The starting design was a 73-residue minibinder that lay against a bacterial polyprenyl synthetase mainly through its first two helices. All structures and binding effects described here are computed predictions, not measurements.

Target sequence: MAAGVTEPRLLDRFNEAFRLTGIAFQIQDDILNLIGETELYGKEALGDLLEGKRTVMMIHLFRGASEAVRRRMHAINARPRTAKTDAMAQEMLRAMQRAGSIDYAIGLADRLANEGVRRFEADLRFIPETPGKAVLRQVSNYVTTRAL

Starting design: MSERTRRRMRELLALVADPRPLSPAQAARLLELYQELLVASIADYGAENGISFRDAVPRGAPEFQEERGDAAQ

Co-folded model of the target and the binder:
């Protein structure tokens, strides 16, 4: 079947495409947790912020913030979960919005998703257009594009 | 890459390479393998890079959660 391509190298490339796709999907999930329909989950608005989750949005915020904002965000993050208030989470969300951290994450997820899809297509080019290939393409596109 | 991940990738590739139409069970298996591999890649990446991943189960795609059954238990 895969003439000229060894199985170990194919599996390594396949694994990398999954990593890119998985990271893109996780970033989208983090975005939805922050600004999506959190009412569907019912309980804890801004839960990732209260837990101190190190998302790409959090990383971007700390890298781009002024020293005063960075000090304040560090002070909030240093608190145990039980000592963080909803007001603190809202303050951090507003800081992310002003810093463009959410837009940055959206763009990064899009770029990683597109690269993941591109790699899947390249890695599977040696396989004819089978029904299974069509299903894989559909689910990969759904996971990386419709979730945004 | 774990040996479990390699076995799943090989099974997925076999389903993809088959020229015949997929039975409903094979189509379901393909989707299950896709989800399992996606989750495994997220977990491996997080462990290797120190990035916190809150949940290895996709939240923005409820059908994947429902396919895994009672993951909330």
């Amino acid at each position: 079947m895969a003439a000229g391509v060894t199985e170990p190298r194919l599996l390594d490339r396949f694994n990398e495409a999954f990593r890119l796709t998985g990271i893109a999907f996780q970033i989208q999930d983090d975005i939805l947790n922050l600004i999506g329909e959190t009412e569907l989950y019912g309980k804890e608005a801004l839960g990732d912020l209260l837990e101190g989750k190190r998302t790409v949005m959090m990383i971007h915020l700390f890298r781009g913030a002024s020293e005063a904002v960075r000090r304040r965000m560090h002070a909030i993050n240093a608190r145990p979960r039980t000592a963080k208030t909803d007001a603190m989470a809202q303050e951090m969300l507003r800081a992310m919005q002003r810093a463009g951290s959410i837009d940055y994450a959206i763009g990064l997820a899009d770029r990683l998703a597109n690269e993941g899809v591109r790699r899947f297509e390249a890695d599977l080019r040696f396989i004819p257009e089978t029904p299974g290939k069509a299903v894989l393409r559909q689910v990969s596109n759904y996971v990386t594009t419709r979730a945004l | 890459m774990s040996e479990r991940t390699r076995r799943r990738m090989r099974e997925l590739l076999a389903l993809v390479a088959d020229p015949r139409p997929l039975s409903p069970a094979q189509a379901a298996r393909l989707l299950e393998l896709y989800q399992e591999l996606l989750v495994a890649s997220i977990a491996d990446y997080g462990a290797e890079n120190g990035i916190s991943f809150r949940d290895a189960v996709p939240r923005g795609a409820p059908e994947f959660q429902e396919e895994r059954g009672d993951a909330a238990q």

In the binder's first helix, Met9, Leu12 and Leu13 covered target Leu11, Phe14 and Phe18. In its second, Tyr34 sat among target Phe18, Leu136 and Val139, while Leu38, Ile42 and Tyr45 followed the target helix from Thr21 to Phe25. Each candidate was made from, and compared with, the best design so far, called the reference.

The replacement F64W, in the binder's third helix, seemed not to matter for predicted binding. Phe64 had no stable partner, whereas the tryptophan reached target Val139 in a shifted pose. That contact brought no clear benefit, and the starting design remained the reference.

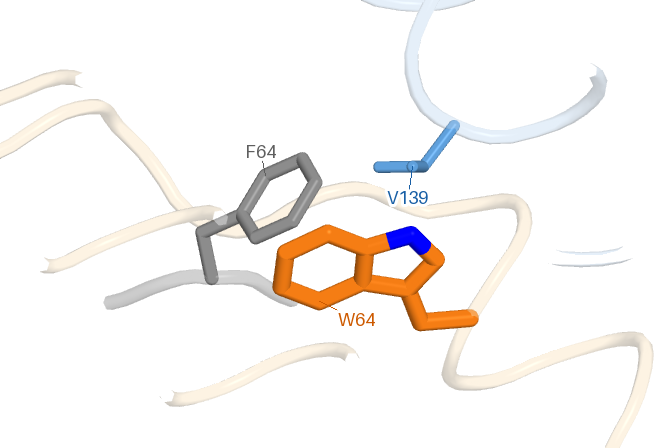
F64W beside target Val139, with the old binder laid onto the new pose; the old side chain is gray, the new one orange and target residues blue. Each close-up shows one of several predicted models, with close polar atoms joined by dashes; the text goes by what most predictions agree on, which may be fewer bonds.

Per the model, Y34F, F64W and D70E together probably enhanced recognition of the target. Without its hydroxyl, the ring at 34 kept most of its neighbors and exchanged target Val143 for Phe120 as the pose shifted. Trp64 only grazed target Arg63, and neither acid at 70 held a contact. Phenylalanine may suit this largely nonpolar pocket better, though it was not tested alone. All three replacements entered the reference.

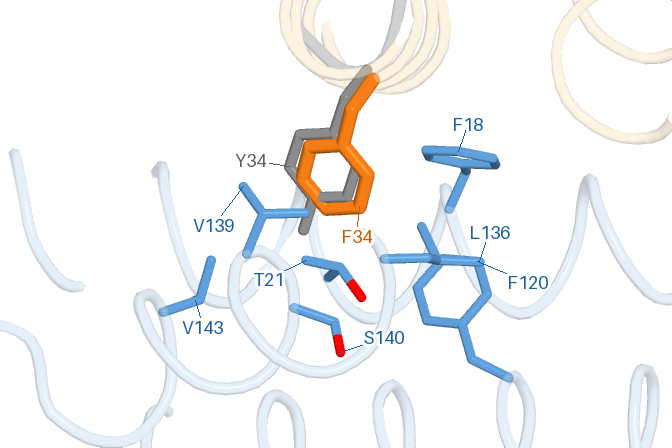
Y34F among target Phe18, Phe120, Leu136, Val139 and Val143.

With R20Q on the binder, predicted affinity matched the reference. Both side chains merely brushed target Pro131 from a loop, so the charge apparently contributed little. Arg20 stayed.

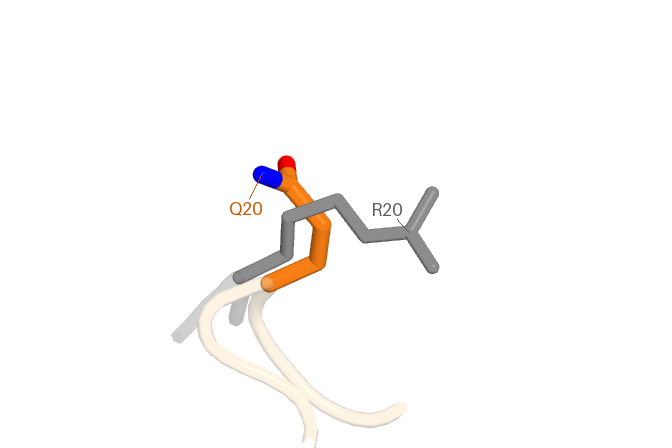
R20Q, with no target residue near enough to draw.

Consider L30Y with L37A, which greatly worsened modeled binding. Tyr30 hydrogen-bonded to the backbone of target Gly132 but gave up leucine's contact with Val135, and Ala37 no longer reached target Phe18. The pose also moved. Lost nonpolar packing at either position could have outweighed the new bond, and the pair was dropped.

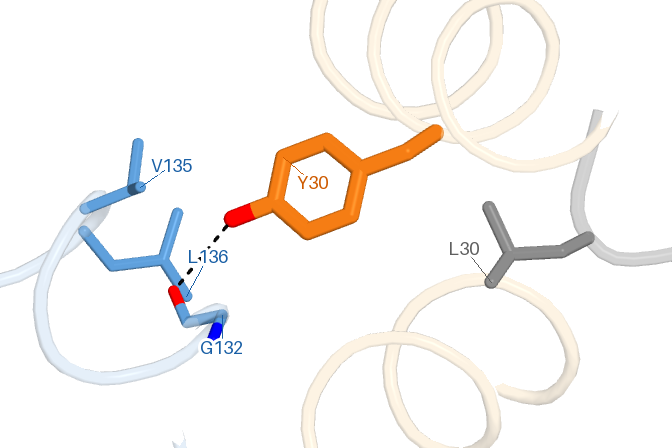
L30Y near target Gly132, Val135 and Leu136, with the old binder laid onto the new pose.

A61W seemed to help predicted binding. Alanine had made no lasting contact, but the indole spanned target Ile23, Leu108 and Leu112. In the adjusted pose, binder Leu38 also gained target Phe18, and binder Ile42 gained target Ile23. The large ring plausibly anchored the third helix on an unused hydrophobic patch, and this candidate became the reference.

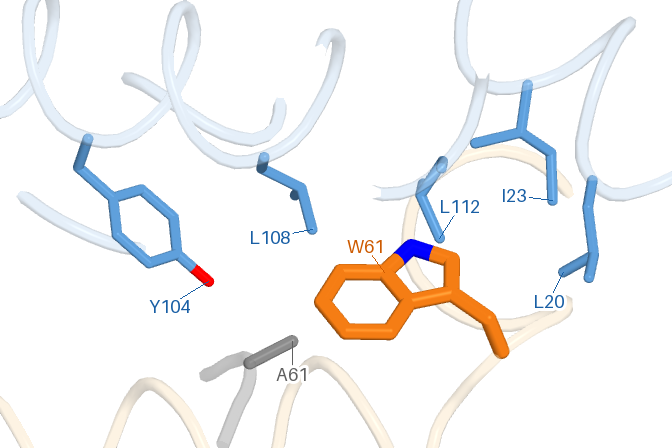
A61W among target Ile23, Leu108 and Leu112, with the old binder laid onto the new pose.

According to the model, V57F probably impaired recognition. Valine had rested on target Gln26, whereas phenylalanine reached target Ile23 and Leu112. The pose shifted and binder Pro58 left target Ile59. The ring may have competed for the patch that Trp61 already occupied. Val57 was retained.

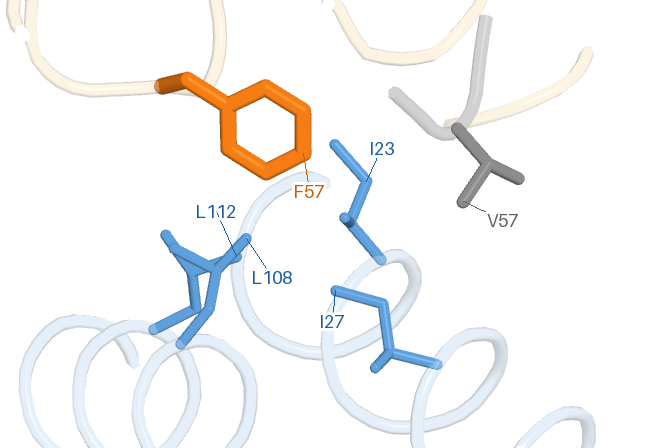
V57F near target Ile23 and Leu112, with the old binder laid onto the new pose.

With P58I and P62D, predicted affinity rose above the reference. Ile58 kept target Ile59 and added target Arg54, while Asp62 formed a salt bridge with target Arg63 where proline had no partner. Removing two prolines may also have favored the third helix, since proline cannot donate a backbone hydrogen bond. Their separate shares were unknown, and both were carried forward.

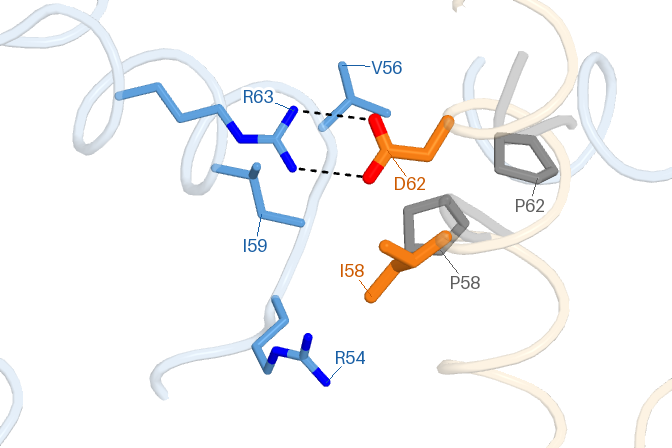
P58I and P62D with target Arg54, Val56, Ile59 and Arg63.

Take Y45D with R54M, which sharply worsened predicted binding and left no reliable pose. Tyr45 had lain against target Arg19. Binder Arg54 had paired with target Asp30, despite the like charge of target Lys53 nearby. Losing the ring, the salt bridge or both could explain the result, and neither replacement was kept.

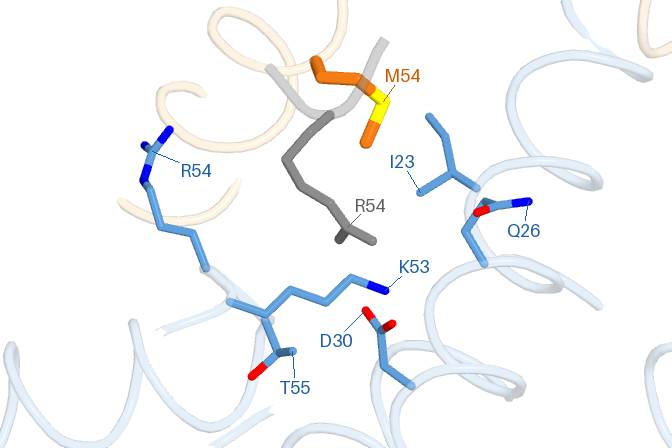
R54M laid onto the earlier pose, near target Asp30, Lys53 and Arg54.

D62E with Q65L appeared to make no difference to computed binding. The longer acid still paired with target Arg63. Leu65 kept glutamine's packing on target Leu108 but lost its hydrogen bonds to target Tyr104 and Arg111, suggesting that these were dispensable here. The reference stood.

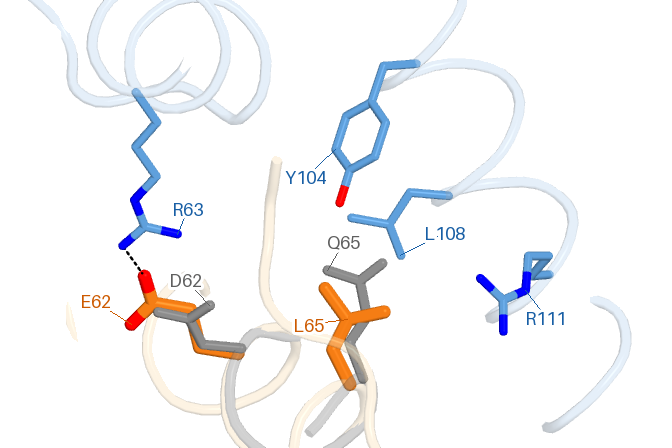
Q65L and D62E with target Arg63, Tyr104, Leu108 and Arg111.

Per the model, F34M with L38I probably left recognition intact. Met34 held target Phe18, Leu136 and Val139, though not Phe120 or Ser140, and Ile38 kept all of leucine's partners. Other sizable nonpolar side chains could apparently serve here, but the pair was not adopted.

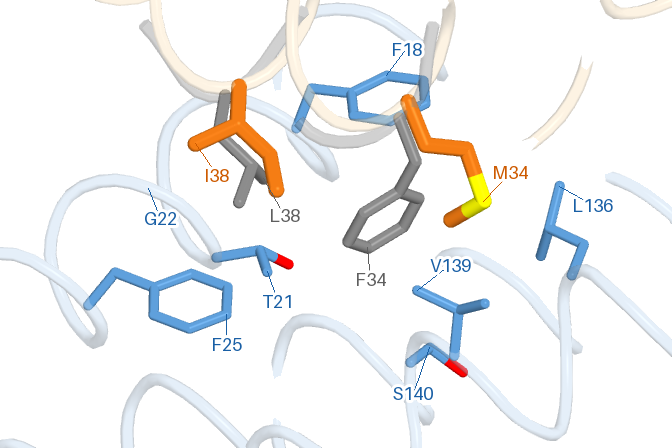
F34M and L38I with target Phe18, Phe25, Leu136 and Val139.

With Y45I alone, predicted affinity fell far below the reference. Isoleucine touched target Gly22 and Ile23 instead of Arg19. Meanwhile binder Ile42 lost target Arg19, and binder Trp61 lost target Ile23. A flat ring may fit along arginine's long side chain in a way that a short, branched residue cannot. Tyr45 stayed.

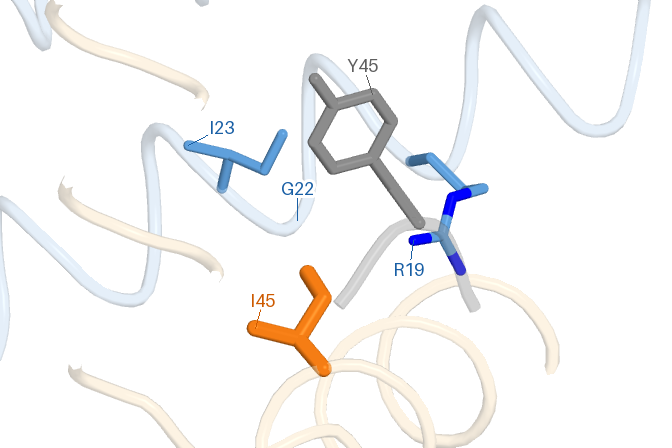
Y45I near target Arg19, Gly22 and Ile23, with the old binder laid onto the new pose.

Consider D18F, L37E and I58L, which together made modeled binding much worse. No dependable pose emerged, so only the old contacts offered clues. Asp18 had skimmed target Thr130 and Pro131, Leu37 had covered target Phe18, and Ile58 had met target Arg54 and Ile59. A charge beside Phe18 was a plausible but unproven cause, and the candidate was discarded.

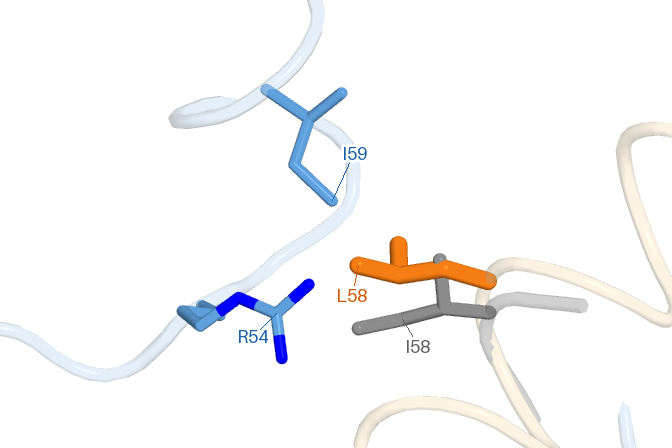
I58L laid onto the earlier pose, beside target Arg54 and Ile59.

L30D with I42W seemed to hurt predicted binding badly, and the binder could not be placed with confidence. Leu30 had faced target Gly132 and Val135, an unpromising setting for an acid. Ile42 had fitted against target Arg19, Gly22 and Ile23, where tryptophan may have been too bulky. Either could have been responsible, and both were dropped.

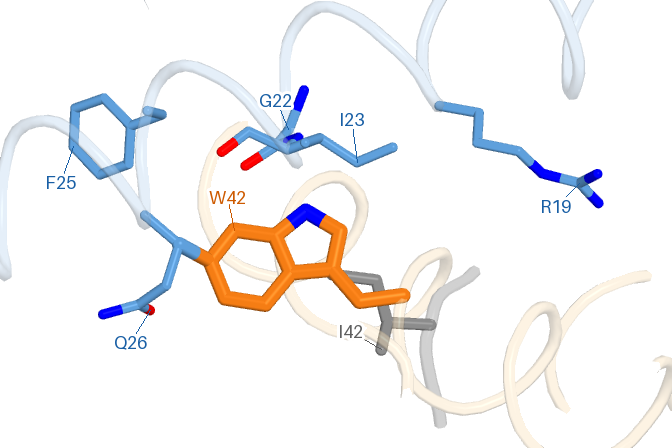
I42W with target Arg19, Gly22, Ile23, Phe25 and Gln26.

In the model, D18H, L38A and I42A probably impaired recognition severely. Position 18 stayed peripheral. Ala38 lost target Thr21 and Phe25 and scarcely reached Phe18 and Gly22, while Ala42 lost target Arg19. Thinning the second helix's nonpolar face was the likeliest explanation, and the reference was unchanged.

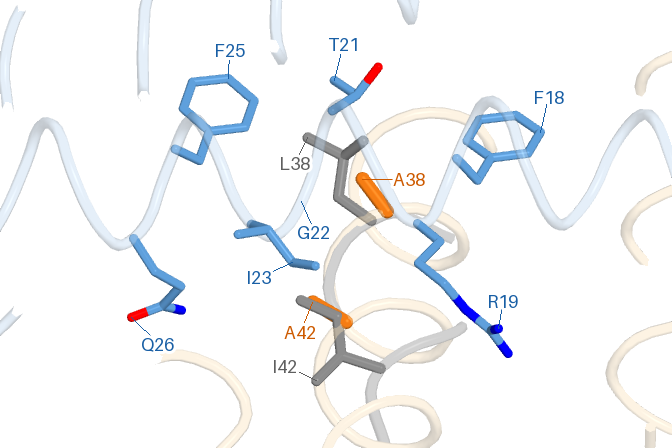
I42A and L38A with target Phe18, Arg19, Gly22 and Phe25.

With L15W and F34R, expected affinity decreased relative to the reference. Trp15, like leucine, hardly met target Gly132. Arg34 retained target Phe18, Leu136 and Val139 but lost Phe120 and Ser140. Placing a charge in that greasy pocket may have been costly, although it was not tested separately. The pair was set aside.

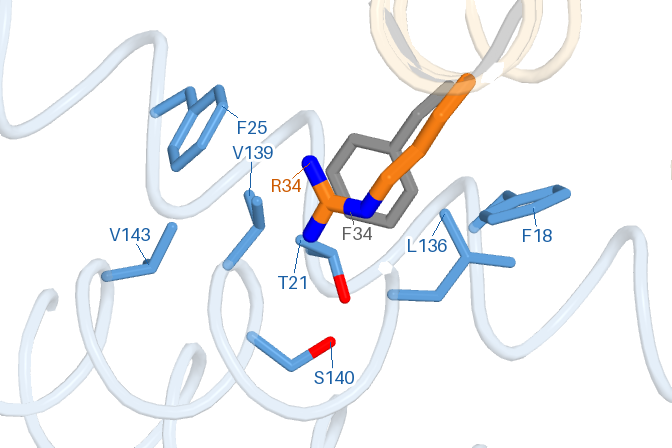
F34R among target Phe18, Leu136, Val139 and Ser140.

Take R6L, P19Y and L30F, which together greatly worsened predicted binding. Leu6 settled on target Leu11 and Tyr19 on target Pro128 and Thr130, where their predecessors had made only glancing contact. Phe30 kept target Val135 and traded Gly132 for Leu136. Binder Ile42 lost target Arg19, but the contacts did not readily explain so large a fall. None was kept.

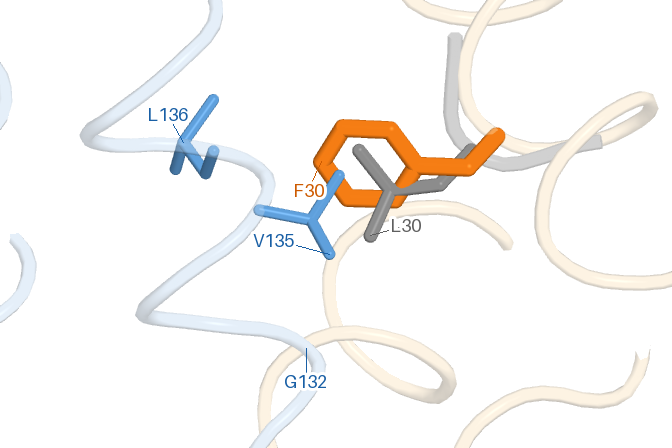
L30F beside target Gly132, Val135 and Leu136.

L30F with W64F seemed not to affect modeled binding. Phe30 added target Leu136 to leucine's contacts, so a ring could be accommodated there. In the reference, Trp64 by now lay on target Leu20, Leu108, Arg111, Leu112 and Glu115. Phenylalanine kept all but Leu20, which may have been coverage enough. The reference held.

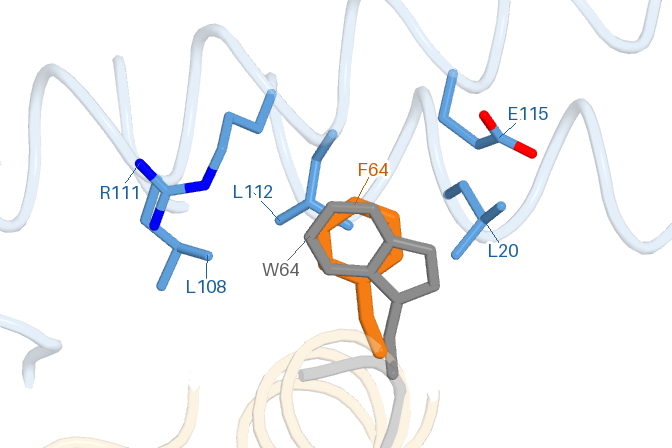
W64F with target Leu20, Leu108, Arg111, Leu112 and Glu115.

Per the model, R20N with Y45T probably weakened recognition greatly. Position 20 still only brushed target Pro131, but Thr45 had no stable contact, and binder Ser41 and Ile42 also lost interactions with target Arg19. Given the earlier single replacements at 20 and 45, the missing tyrosine was the likelier cause. The candidate was discarded.

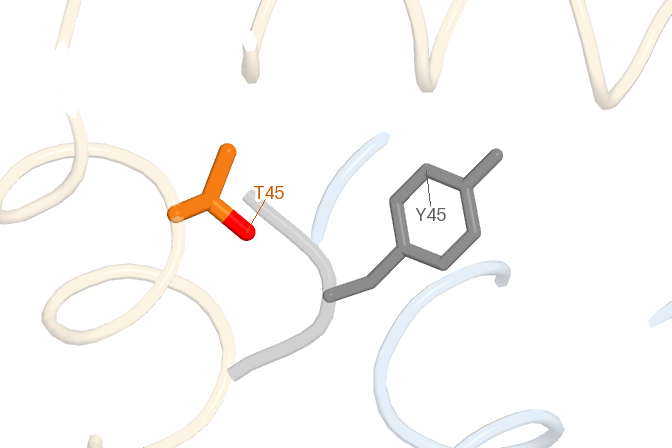
Y45T, with the old binder laid onto the new pose and no target residue near enough to draw.

With L30I, predicted affinity was level with the reference. Isoleucine covered target Gly132 and Val135 just as leucine had, consistent with their similar size and chemistry. Leu30 stayed.

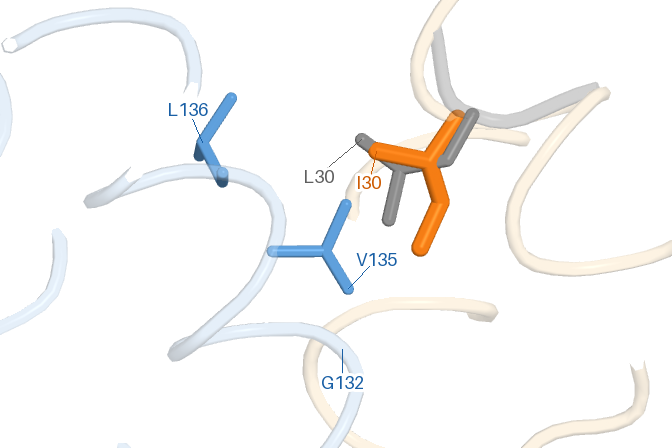
L30I beside target Gly132, Val135 and Leu136.

The best design overall carried Y34F, P58I, A61W, P62D, F64W and D70E. It was predicted to bind far better than the starting design, with a confidently modeled interface.

Final design: MSERTRRRMRELLALVADPRPLSPAQAARLLELFQELLVASIADYGAENGISFRDAVIRGWDEWQEERGEAAQ

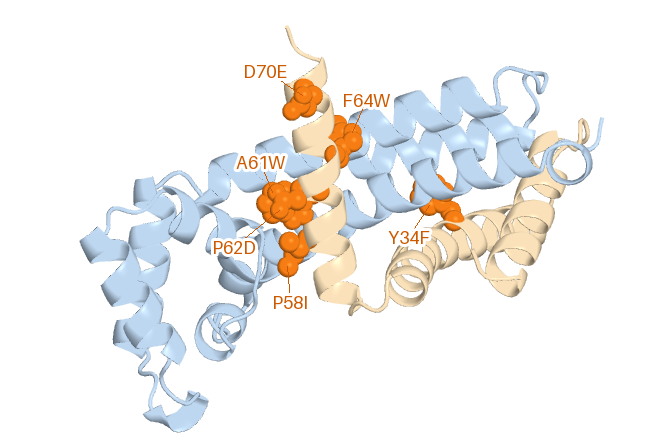
The final complex, with the target pale blue, the binder pale orange and side chains that differ from the start as orange spheres.

For this target, the predictions favor a broad nonpolar binder face around target Phe18, built from Met9, Leu12 and Leu13 in the first helix and positions 30, 34, 37, 38 and 42 in the second. They favor phenylalanine at 34, medium aliphatic side chains at the other second-helix positions, and tyrosine at 45 against target Arg19. Isoleucine at 30 was tolerated, as was methionine at 34 with isoleucine at 38.

On the third helix, they favor tryptophan at 61 against target Ile23 and Leu108, and isoleucine at 58 together with an acid at 62 facing target Arg63. An aromatic ring at 64 and the salt bridge from binder Arg54 to target Asp30 extend that modeled surface. The predictions argue against a bulky ring at 57 and against shortening Tyr45. With less certainty, because those replacements came in groups, they also disfavor charges at 30, 34 or 37, tryptophan at 42, and alanine at 37, 38 or 42.